A phenylalanine on one of the target's helices marks this binding site, with aliphatic side chains nearby and arginines, acidic residues and serines around them. The target is a DUF4180 domain-containing protein from an unclassified Massilia, and the starting design is a 66-residue minibinder with two helices.

Target sequence: MTTPADNILQLHGQNVLHCTADGPVISRPGDLNDLMGHAFGHKVCWLVLDKARLSPDFFVLRTRFAGEAIQKLITHGLKLAIVGDLSAELDASEALRDFIRESNRGSSVWFLADLPAVEVRLQHLN

Starting binder sequence: SNLTKKEQIKITKEIIKFLSDNREDIYKAIKQLGKNKSKKELAKYLKEQYEKAMISLRLELGYLED

Computed backbone of the complex, before any changes:
């Protein structure tokens, strides 16, 4: 089940499922199942989540929440962008800073300021 | 072998450093491979595997380091 906070958009020829801040919090990898089903039903390539949709534990790497969630999405062919201000999280963890920096150099997991930044990155994706 | 947490962190960092230091050369080799039409899908697969490996290794390092 998705909510009005979950919107299908088309950005540069790609279907994107945009999950705004107003929707329910995803607290464990299994909470992604409904969004993944919705994404597949609409041939979505990118899941764009506002940071507010994620339990703070996502950004604490030792919980393995991010690892399990990202691996679940990637193994099902779905890419992830998280949008929002991560200044506090980045200040708290060198490992998270390194992970985010390297993820942003790739083409499947991004941490960006907002949806317009995602749109710009999608425009330049090969 | 049964590695300690410190040894796992060290090895994981060394692998990450090796892959990161060689990123440009690896991408260049994959791009060159993909210019051959019969190998375009292989090149795409290898790029995906490289990126998946980097993501997985950094997540594991974050898990190990707390």
């Amino acid at each position: 089940m998705t909510t009005p906070a979950d919107n299908i958009l088309q950005l540069h020829g790609q279907n994107v499922l945009h999950c705004t801040a107003d929707g329910p919090v995803i607290s464990r990898p299994g909470d992604l199942n409904d969004l993944m089903g919705h994404a597949f039903g609409h041939k979505v390539c990118w899941l764009v989540l506002d940071k507010a949709r994620l339990s703070p534990d996502f950004f604490v790497l030792r919980t393995r929440f991010a690892g399990e969630a990202i691996q679940k999405l990637i193994t099902h062919g779905l890419k992830l962008a998280i949008v929002g201000d991560l200044s506090a999280e980045l200040d708290a963890s060198e490992a998270l800073r390194d992970f985010i920096r390297e993820s942003n150099r790739g083409s499947s997991v991004w941490f960006l300021a907002d949806l317009p930044a995602v749109e710009v990155r999608l425009q330049h994706l090969n | 072998s049964n590695l300690t947490k410190k040894e796992q962190i060290k090895i994981t960092k060394e692998i990450i450093k090796f892959l990161s230091d060689n990123r440009e050369d690896i991408y260049k080799a994959i791009k060159q491979l993909g210019k051959n039409k019969s190998k375009k899908e292989l090149a795409k697969y290898l790029k995906e595997q490289y990126e998946k490996a980097m993501i997985s290794l950094r997540l594991e390092l974050g898990y190990l380091e707390d």

Every structure and outcome here is computed rather than measured, so the effects are plausible but untested.

At the start, the binder's second helix lays I55, R58 and L59 across the target's F99 and its surroundings. Each candidate is made from, and compared with, the best design so far, called the reference.

## Candidate 1

What do G62F, late in the second helix, and D66Q, at the binder's tail, do together? The calculation disfavors them. In the reference, G62 only grazes the target's L61, R62 and A95, while D66 rests against R62. The candidate has no reliable placement on the target. A phenyl ring may be too large for the glycine's space, but this pair cannot show which edit is responsible.

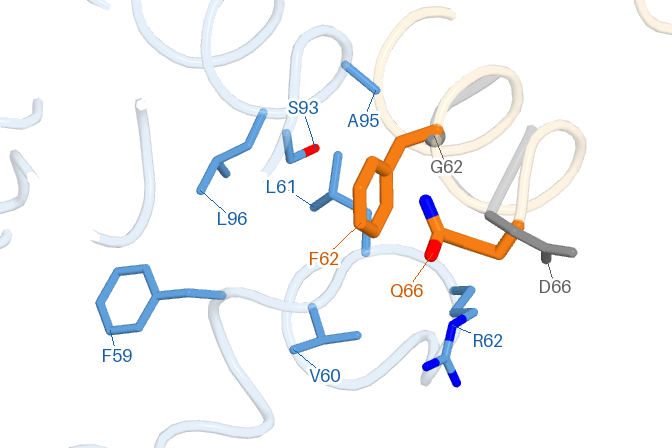
G62F and D66Q are laid onto the earlier design's pose near target L61, R62 and A95, with old side chains gray, new ones orange and target residues blue. The close-ups each come from a single predicted structure, whose polar contacts are dashed; some don't hold up in repeat predictions, and the text doesn't count them.

## Candidate 2

How does L59I, in the second helix, fare? It is disfavored. Binder L59 lies against the target's G67 and F99, and with isoleucine the model cannot place the binder with confidence. The two side chains are equal in size and both hydrophobic, so shape is the likely issue: isoleucine branches closer to the backbone and may fit this surface less well.

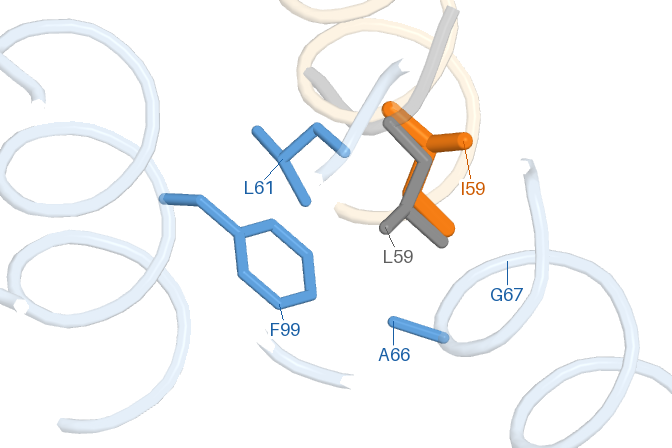
L59I is shown beside target L61, A66, G67 and F99.

## Candidate 3

Does removing a hydroxyl with Y50F matter? The calculation is indifferent, and Y50 stays. Neither ring at this second-helix position keeps a consistent contact with the target. Elsewhere, binder D66 gains a hydrogen bond to the backbone of target L61, without an overall benefit.

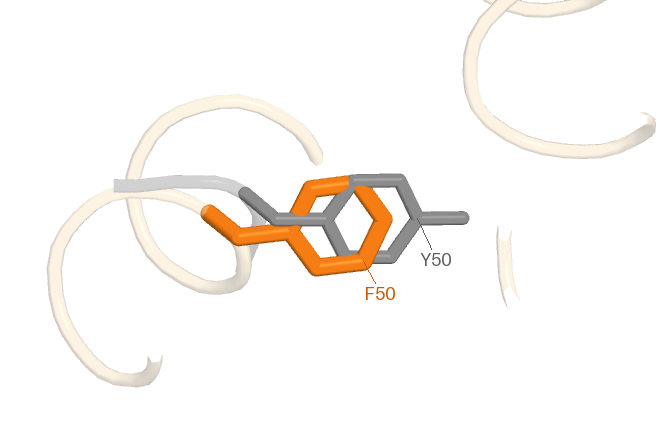
Y50F is shown with no target residue close enough to draw.

## Candidate 4

What if L59I comes with the neighboring edit E60Y? The pair is disfavored. It replaces both the leucine on target G67 and F99 and the glutamate that forms a salt bridge with target R64, and no dependable complex emerges. The tyrosine does not rescue L59I, though its own effect is unknown.

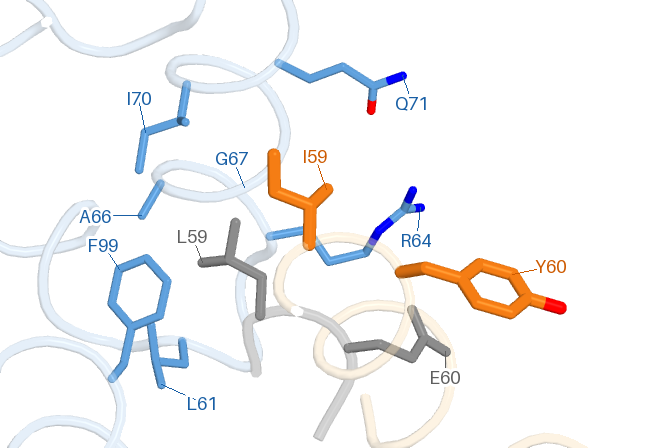
L59I and E60Y are shown near target R64, G67, I70 and F99.

## Candidate 5

Where do E51D and L59K lead? The calculation strongly disfavors them. In the reference, binder E51 hydrogen-bonds to target S107, including its backbone, and binder L59 covers G67 and F99. The candidate's position is uncertain. Aspartate may be too short to reach the serine's loop, and lysine would bring charge to a nonpolar patch, but their effects cannot be separated.

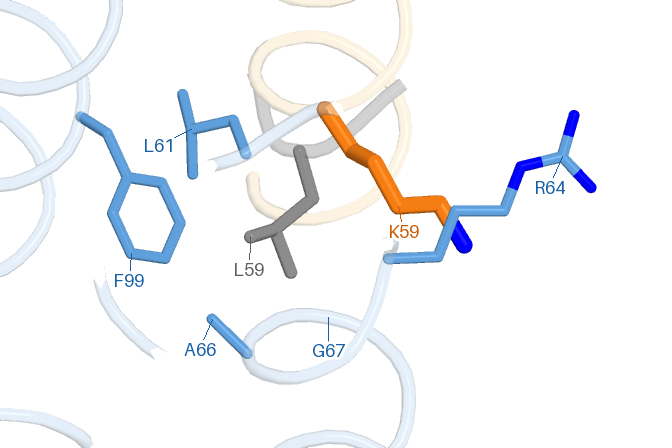
L59K is shown with target L61, R64, G67 and F99.

## Candidate 6

What follows from I55M and Y63W, both in the second helix? They are strongly favored, and this candidate becomes the reference. Binder I55 touches only target V109, whereas M55 reaches F99 and S103 as well. Binder W63 lies against target R62 and R64, as the tyrosine does. The gain comes despite losing binder R23's packing with target R105 and binder E60's salt bridge with target R64. Methionine's longer, flexible chain plausibly fills the hydrophobic surface better, although neither edit is tested alone.

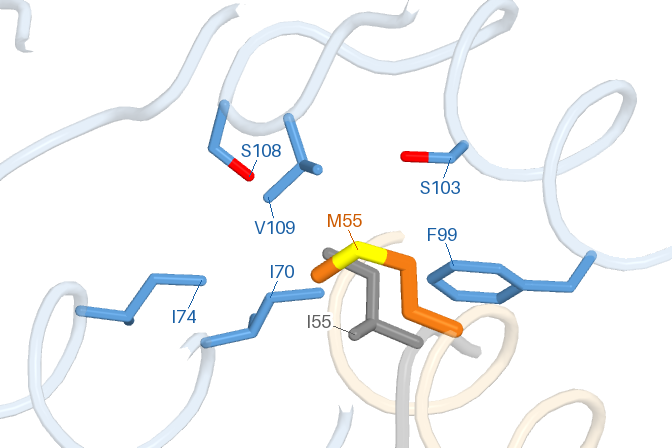
I55M is shown among target I70, I74, F99, S103 and V109.

## Candidate 7

How does the new reference respond to R58W and D66N? The calculation disfavors the pair. Binder R58 stretches along target D98, F99 and E102 and forms a salt bridge with D98. Tryptophan keeps those neighbors but cannot pair with the charge. At the tail, D66 sits against target R62, while N66 only skims R62 and A95. Each edit removes a charge that complements the target, so either could contribute.

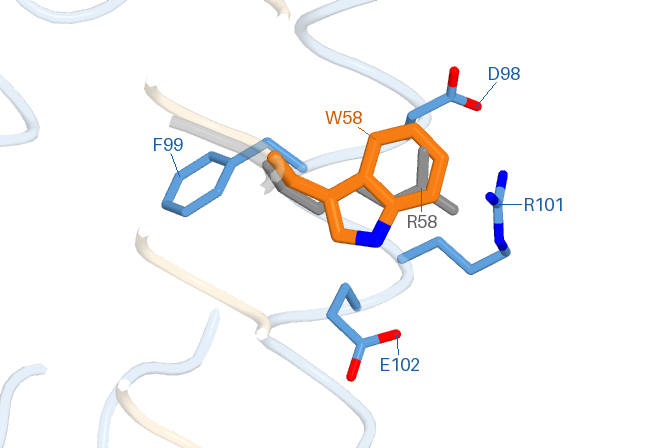
R58W is shown next to target D98, F99, R101 and E102.

## Candidate 8

What does D66Q do by itself? It is disfavored. Aspartate and glutamine both lean on target R62, so the contacts alone do not explain the result. One reasonable inference is that a negative charge at the binder's tail is useful near this arginine.

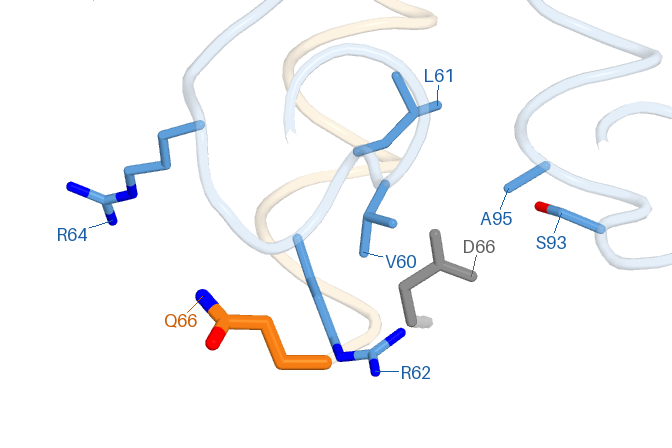
D66Q is shown near target L61, R62, S93 and A95.

## Candidate 9

What happens when W63K trades a ring for a positive charge? The calculation has no preference, and W63 remains. The tryptophan contacts target R62 and R64, while lysine contacts only R64 and brings a like charge close to it. That looks unhelpful, yet no clear cost appears, which suggests that this position does not need an aromatic ring.

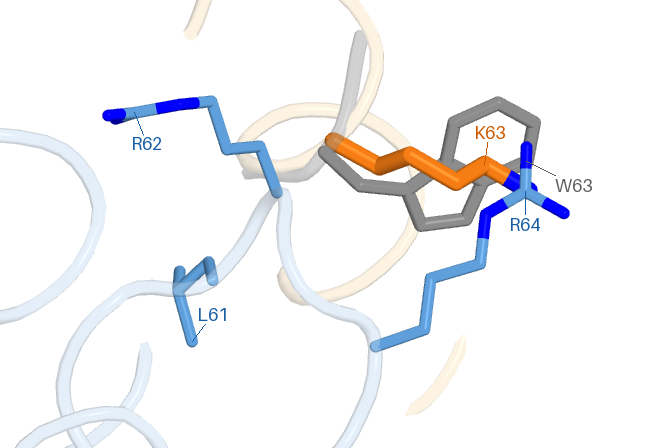
W63K is shown beside target L61, R62 and R64.

## Candidate 10

Does lengthening the terminal acid with D66E change the result? It comes out about level, so D66 stays. Glutamate keeps the contact with target R62 and adds hydrogen bonds to target S93 and the backbone of L61. Read alongside D66Q, this suggests that charge matters more here than length or extra hydrogen bonds.

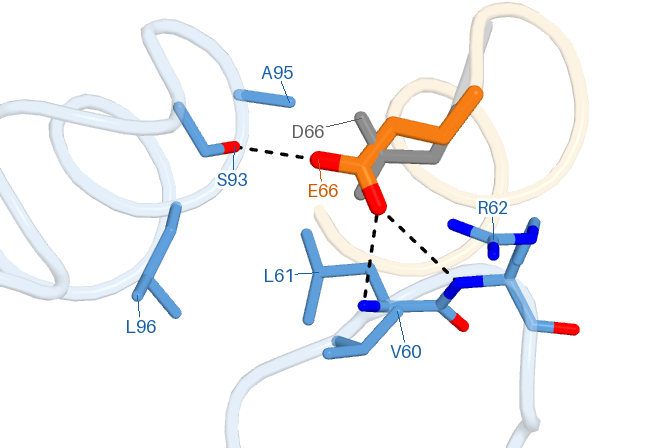
D66E is shown with target L61, R62, S93 and A95.

## Candidate 11

How does K5R, in the first helix, combine with L59I? The pair is strongly disfavored. Binder K5 has no lasting contact with the target, whereas L59 meets target G67 and F99, and the edited binder finds no trustworthy position. L59I is the likelier cause, since it is disfavored alone in the starting design, though K5R may contribute.

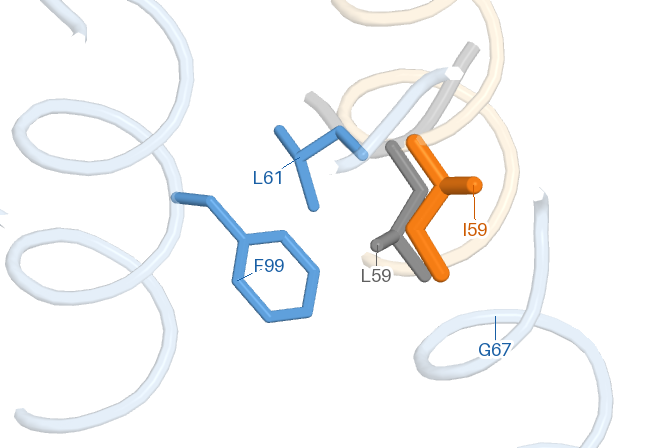
L59I is shown against target L61, G67 and F99.

## Candidate 12

What comes of E65D, at the end of the second helix? The calculation strongly disfavors it. Binder E65 merely brushes target A95, yet with aspartate the modelled complex becomes unreliable. So light a contact does not explain the loss. Aspartate's weaker tendency to form a helix might unsettle this end of the binder, but that is conjecture.

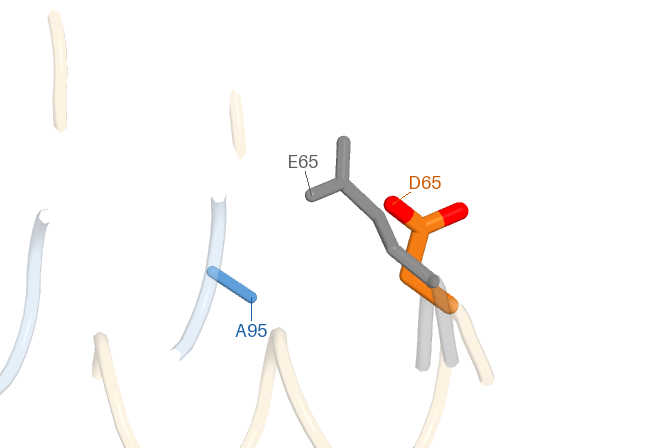
E65D is shown near target A95.

## Candidate 13

What is the effect of L59R alone? It is strongly disfavored. The leucine's fit against target G67 and F99 gives way to an uncertain placement of the whole binder. Arginine is long and charged, and probably costly to bury on this nonpolar surface. That reading also agrees with the candidate carrying L59K.

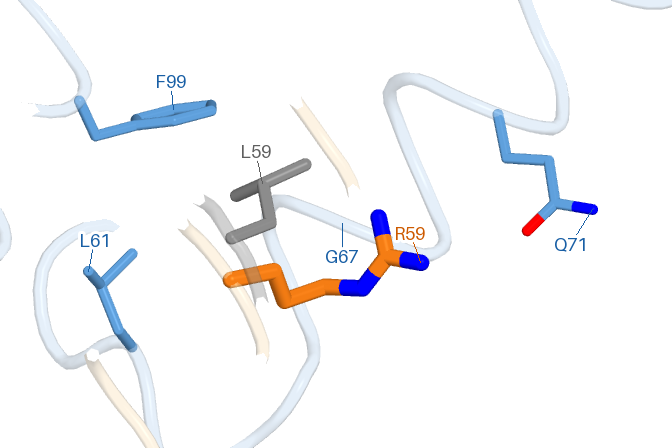
L59R is shown among target L61, G67, Q71 and F99.

## Candidate 14

Does K31R, in the first helix, make a difference? It is neither favored nor disfavored, and K31 is retained. Neither side chain engages the target consistently, and the edit preserves the positive charge, so there is probably little for the interface to respond to.

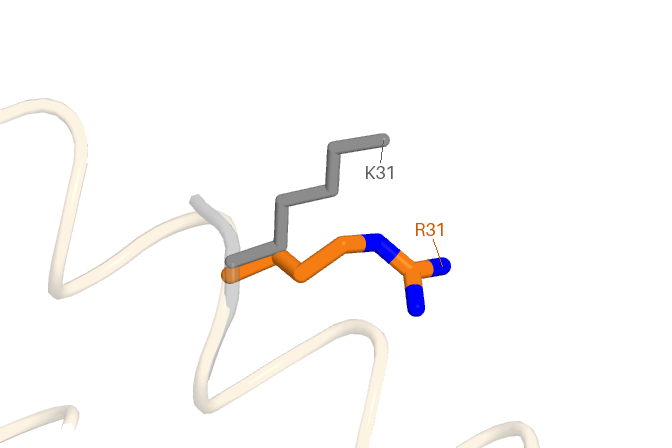
K31R is shown with no target residue within drawing range.

## Candidate 15

How does K52N, in the second helix, turn out? The calculation favors it, and it joins M55 and W63 in the reference. Binder K52 rests on target I74, whereas N52 hydrogen-bonds to target S108. Elsewhere, binder E48 gains a salt bridge with target K79, binder M55 reaches target I70, and binder R23 again lies against target R105. A short, neutral, polar side chain seems to suit the serine loop and may help its neighbors settle.

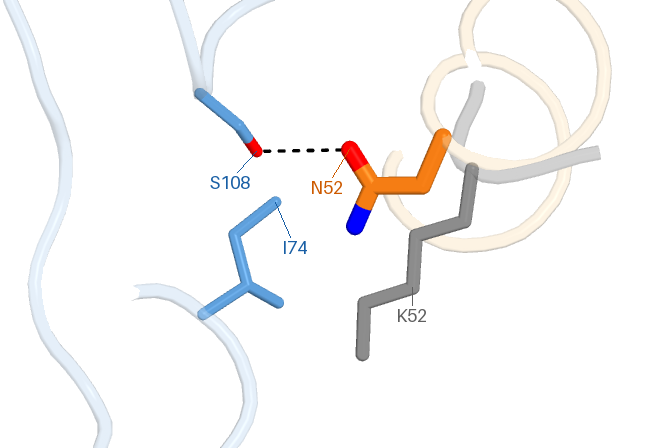
K52N is shown beside target I74 and S108.

## Candidate 16

What about E51H together with W63Y? This candidate is disfavored. Binder E51 touches target G106 and hydrogen-bonds to S107, while histidine lies against R105 and G106 without those bonds. Binder N52 also loses its bond to target S108. At binder position 63, tryptophan now contacts only target R64, and tyrosine contacts R62 too. The lost hydrogen bonds are the more plausible cause, but the edits are not isolated.

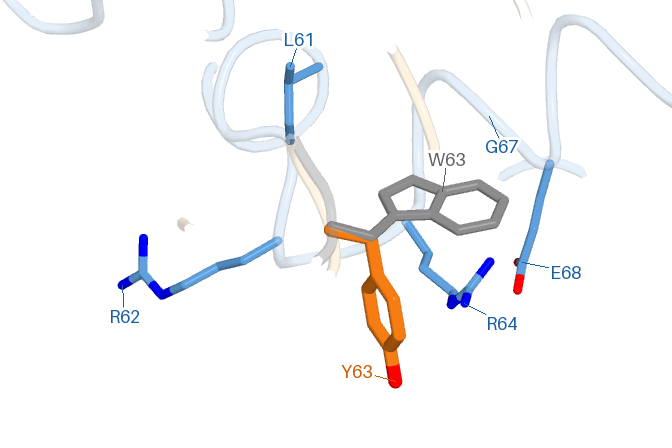
W63Y is shown near target R62, R64, G67 and E68.

## Candidate 17

What happens when W63E puts an acid in place of the ring? It is favored by the calculation and is carried forward. Like tryptophan, glutamate lies along target R64, but it also forms a salt bridge with it. Charge pairing probably supplies the gain. Since lysine is tolerated here in an earlier reference, the acid looks like a benefit rather than a requirement.

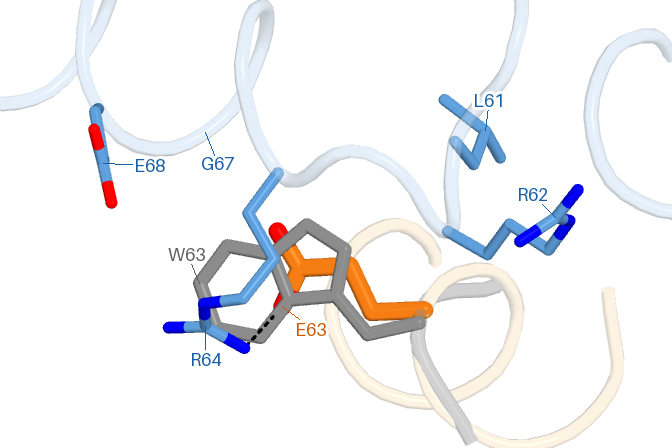
W63E is shown with target R62, R64, G67 and E68.

## The resulting design

The best design overall is candidate 17, which carries K52N, I55M and Y63E relative to the start. The calculation strongly favors it over the starting design and models its interface with confidence.

Final binder sequence: SNLTKKEQIKITKEIIKFLSDNREDIYKAIKQLGKNKSKKELAKYLKEQYENAMMSLRLELGELED

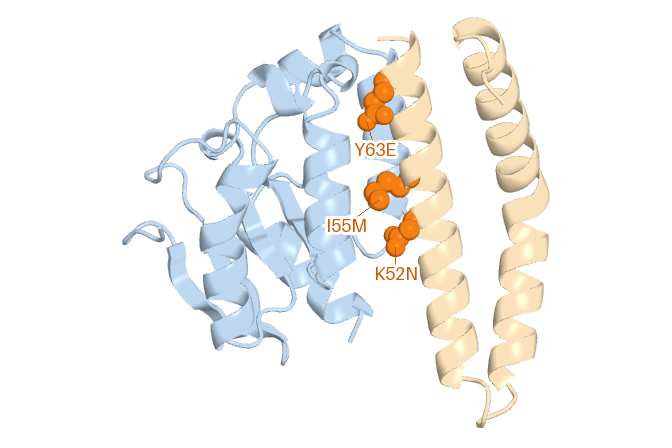
The whole final complex is shown with the target pale blue, the binder pale orange and the side chains that differ from the start as orange spheres.

## What this target wants from a binder

The predictions favor a helix with a closely fitted hydrophobic center over the target's F99. That means leucine at binder position 59, against target G67 and F99, and probably methionine at 55, spanning target F99, S103 and V109.

Around that center, they favor complementary charges. Binder R58 pairs with target D98, binder R23 with target E102, binder E48 with target K79, and binder E63 with target R64, although positions 23 and 48 are never edited. Either acid serves at binder position 66, beside target R62. At the serine loop, the preferred arrangement has binder E51 and N52 hydrogen-bonding to target S107 and S108, respectively.

The predictions argue against isoleucine or a positive charge at binder position 59, aspartate at 65 and a neutral amide at 66. Replacing binder E51 or R58 also looks risky, though that evidence comes only from paired edits. Conservative edits away from the interface, such as Y50F and K31R, bring no predicted gain.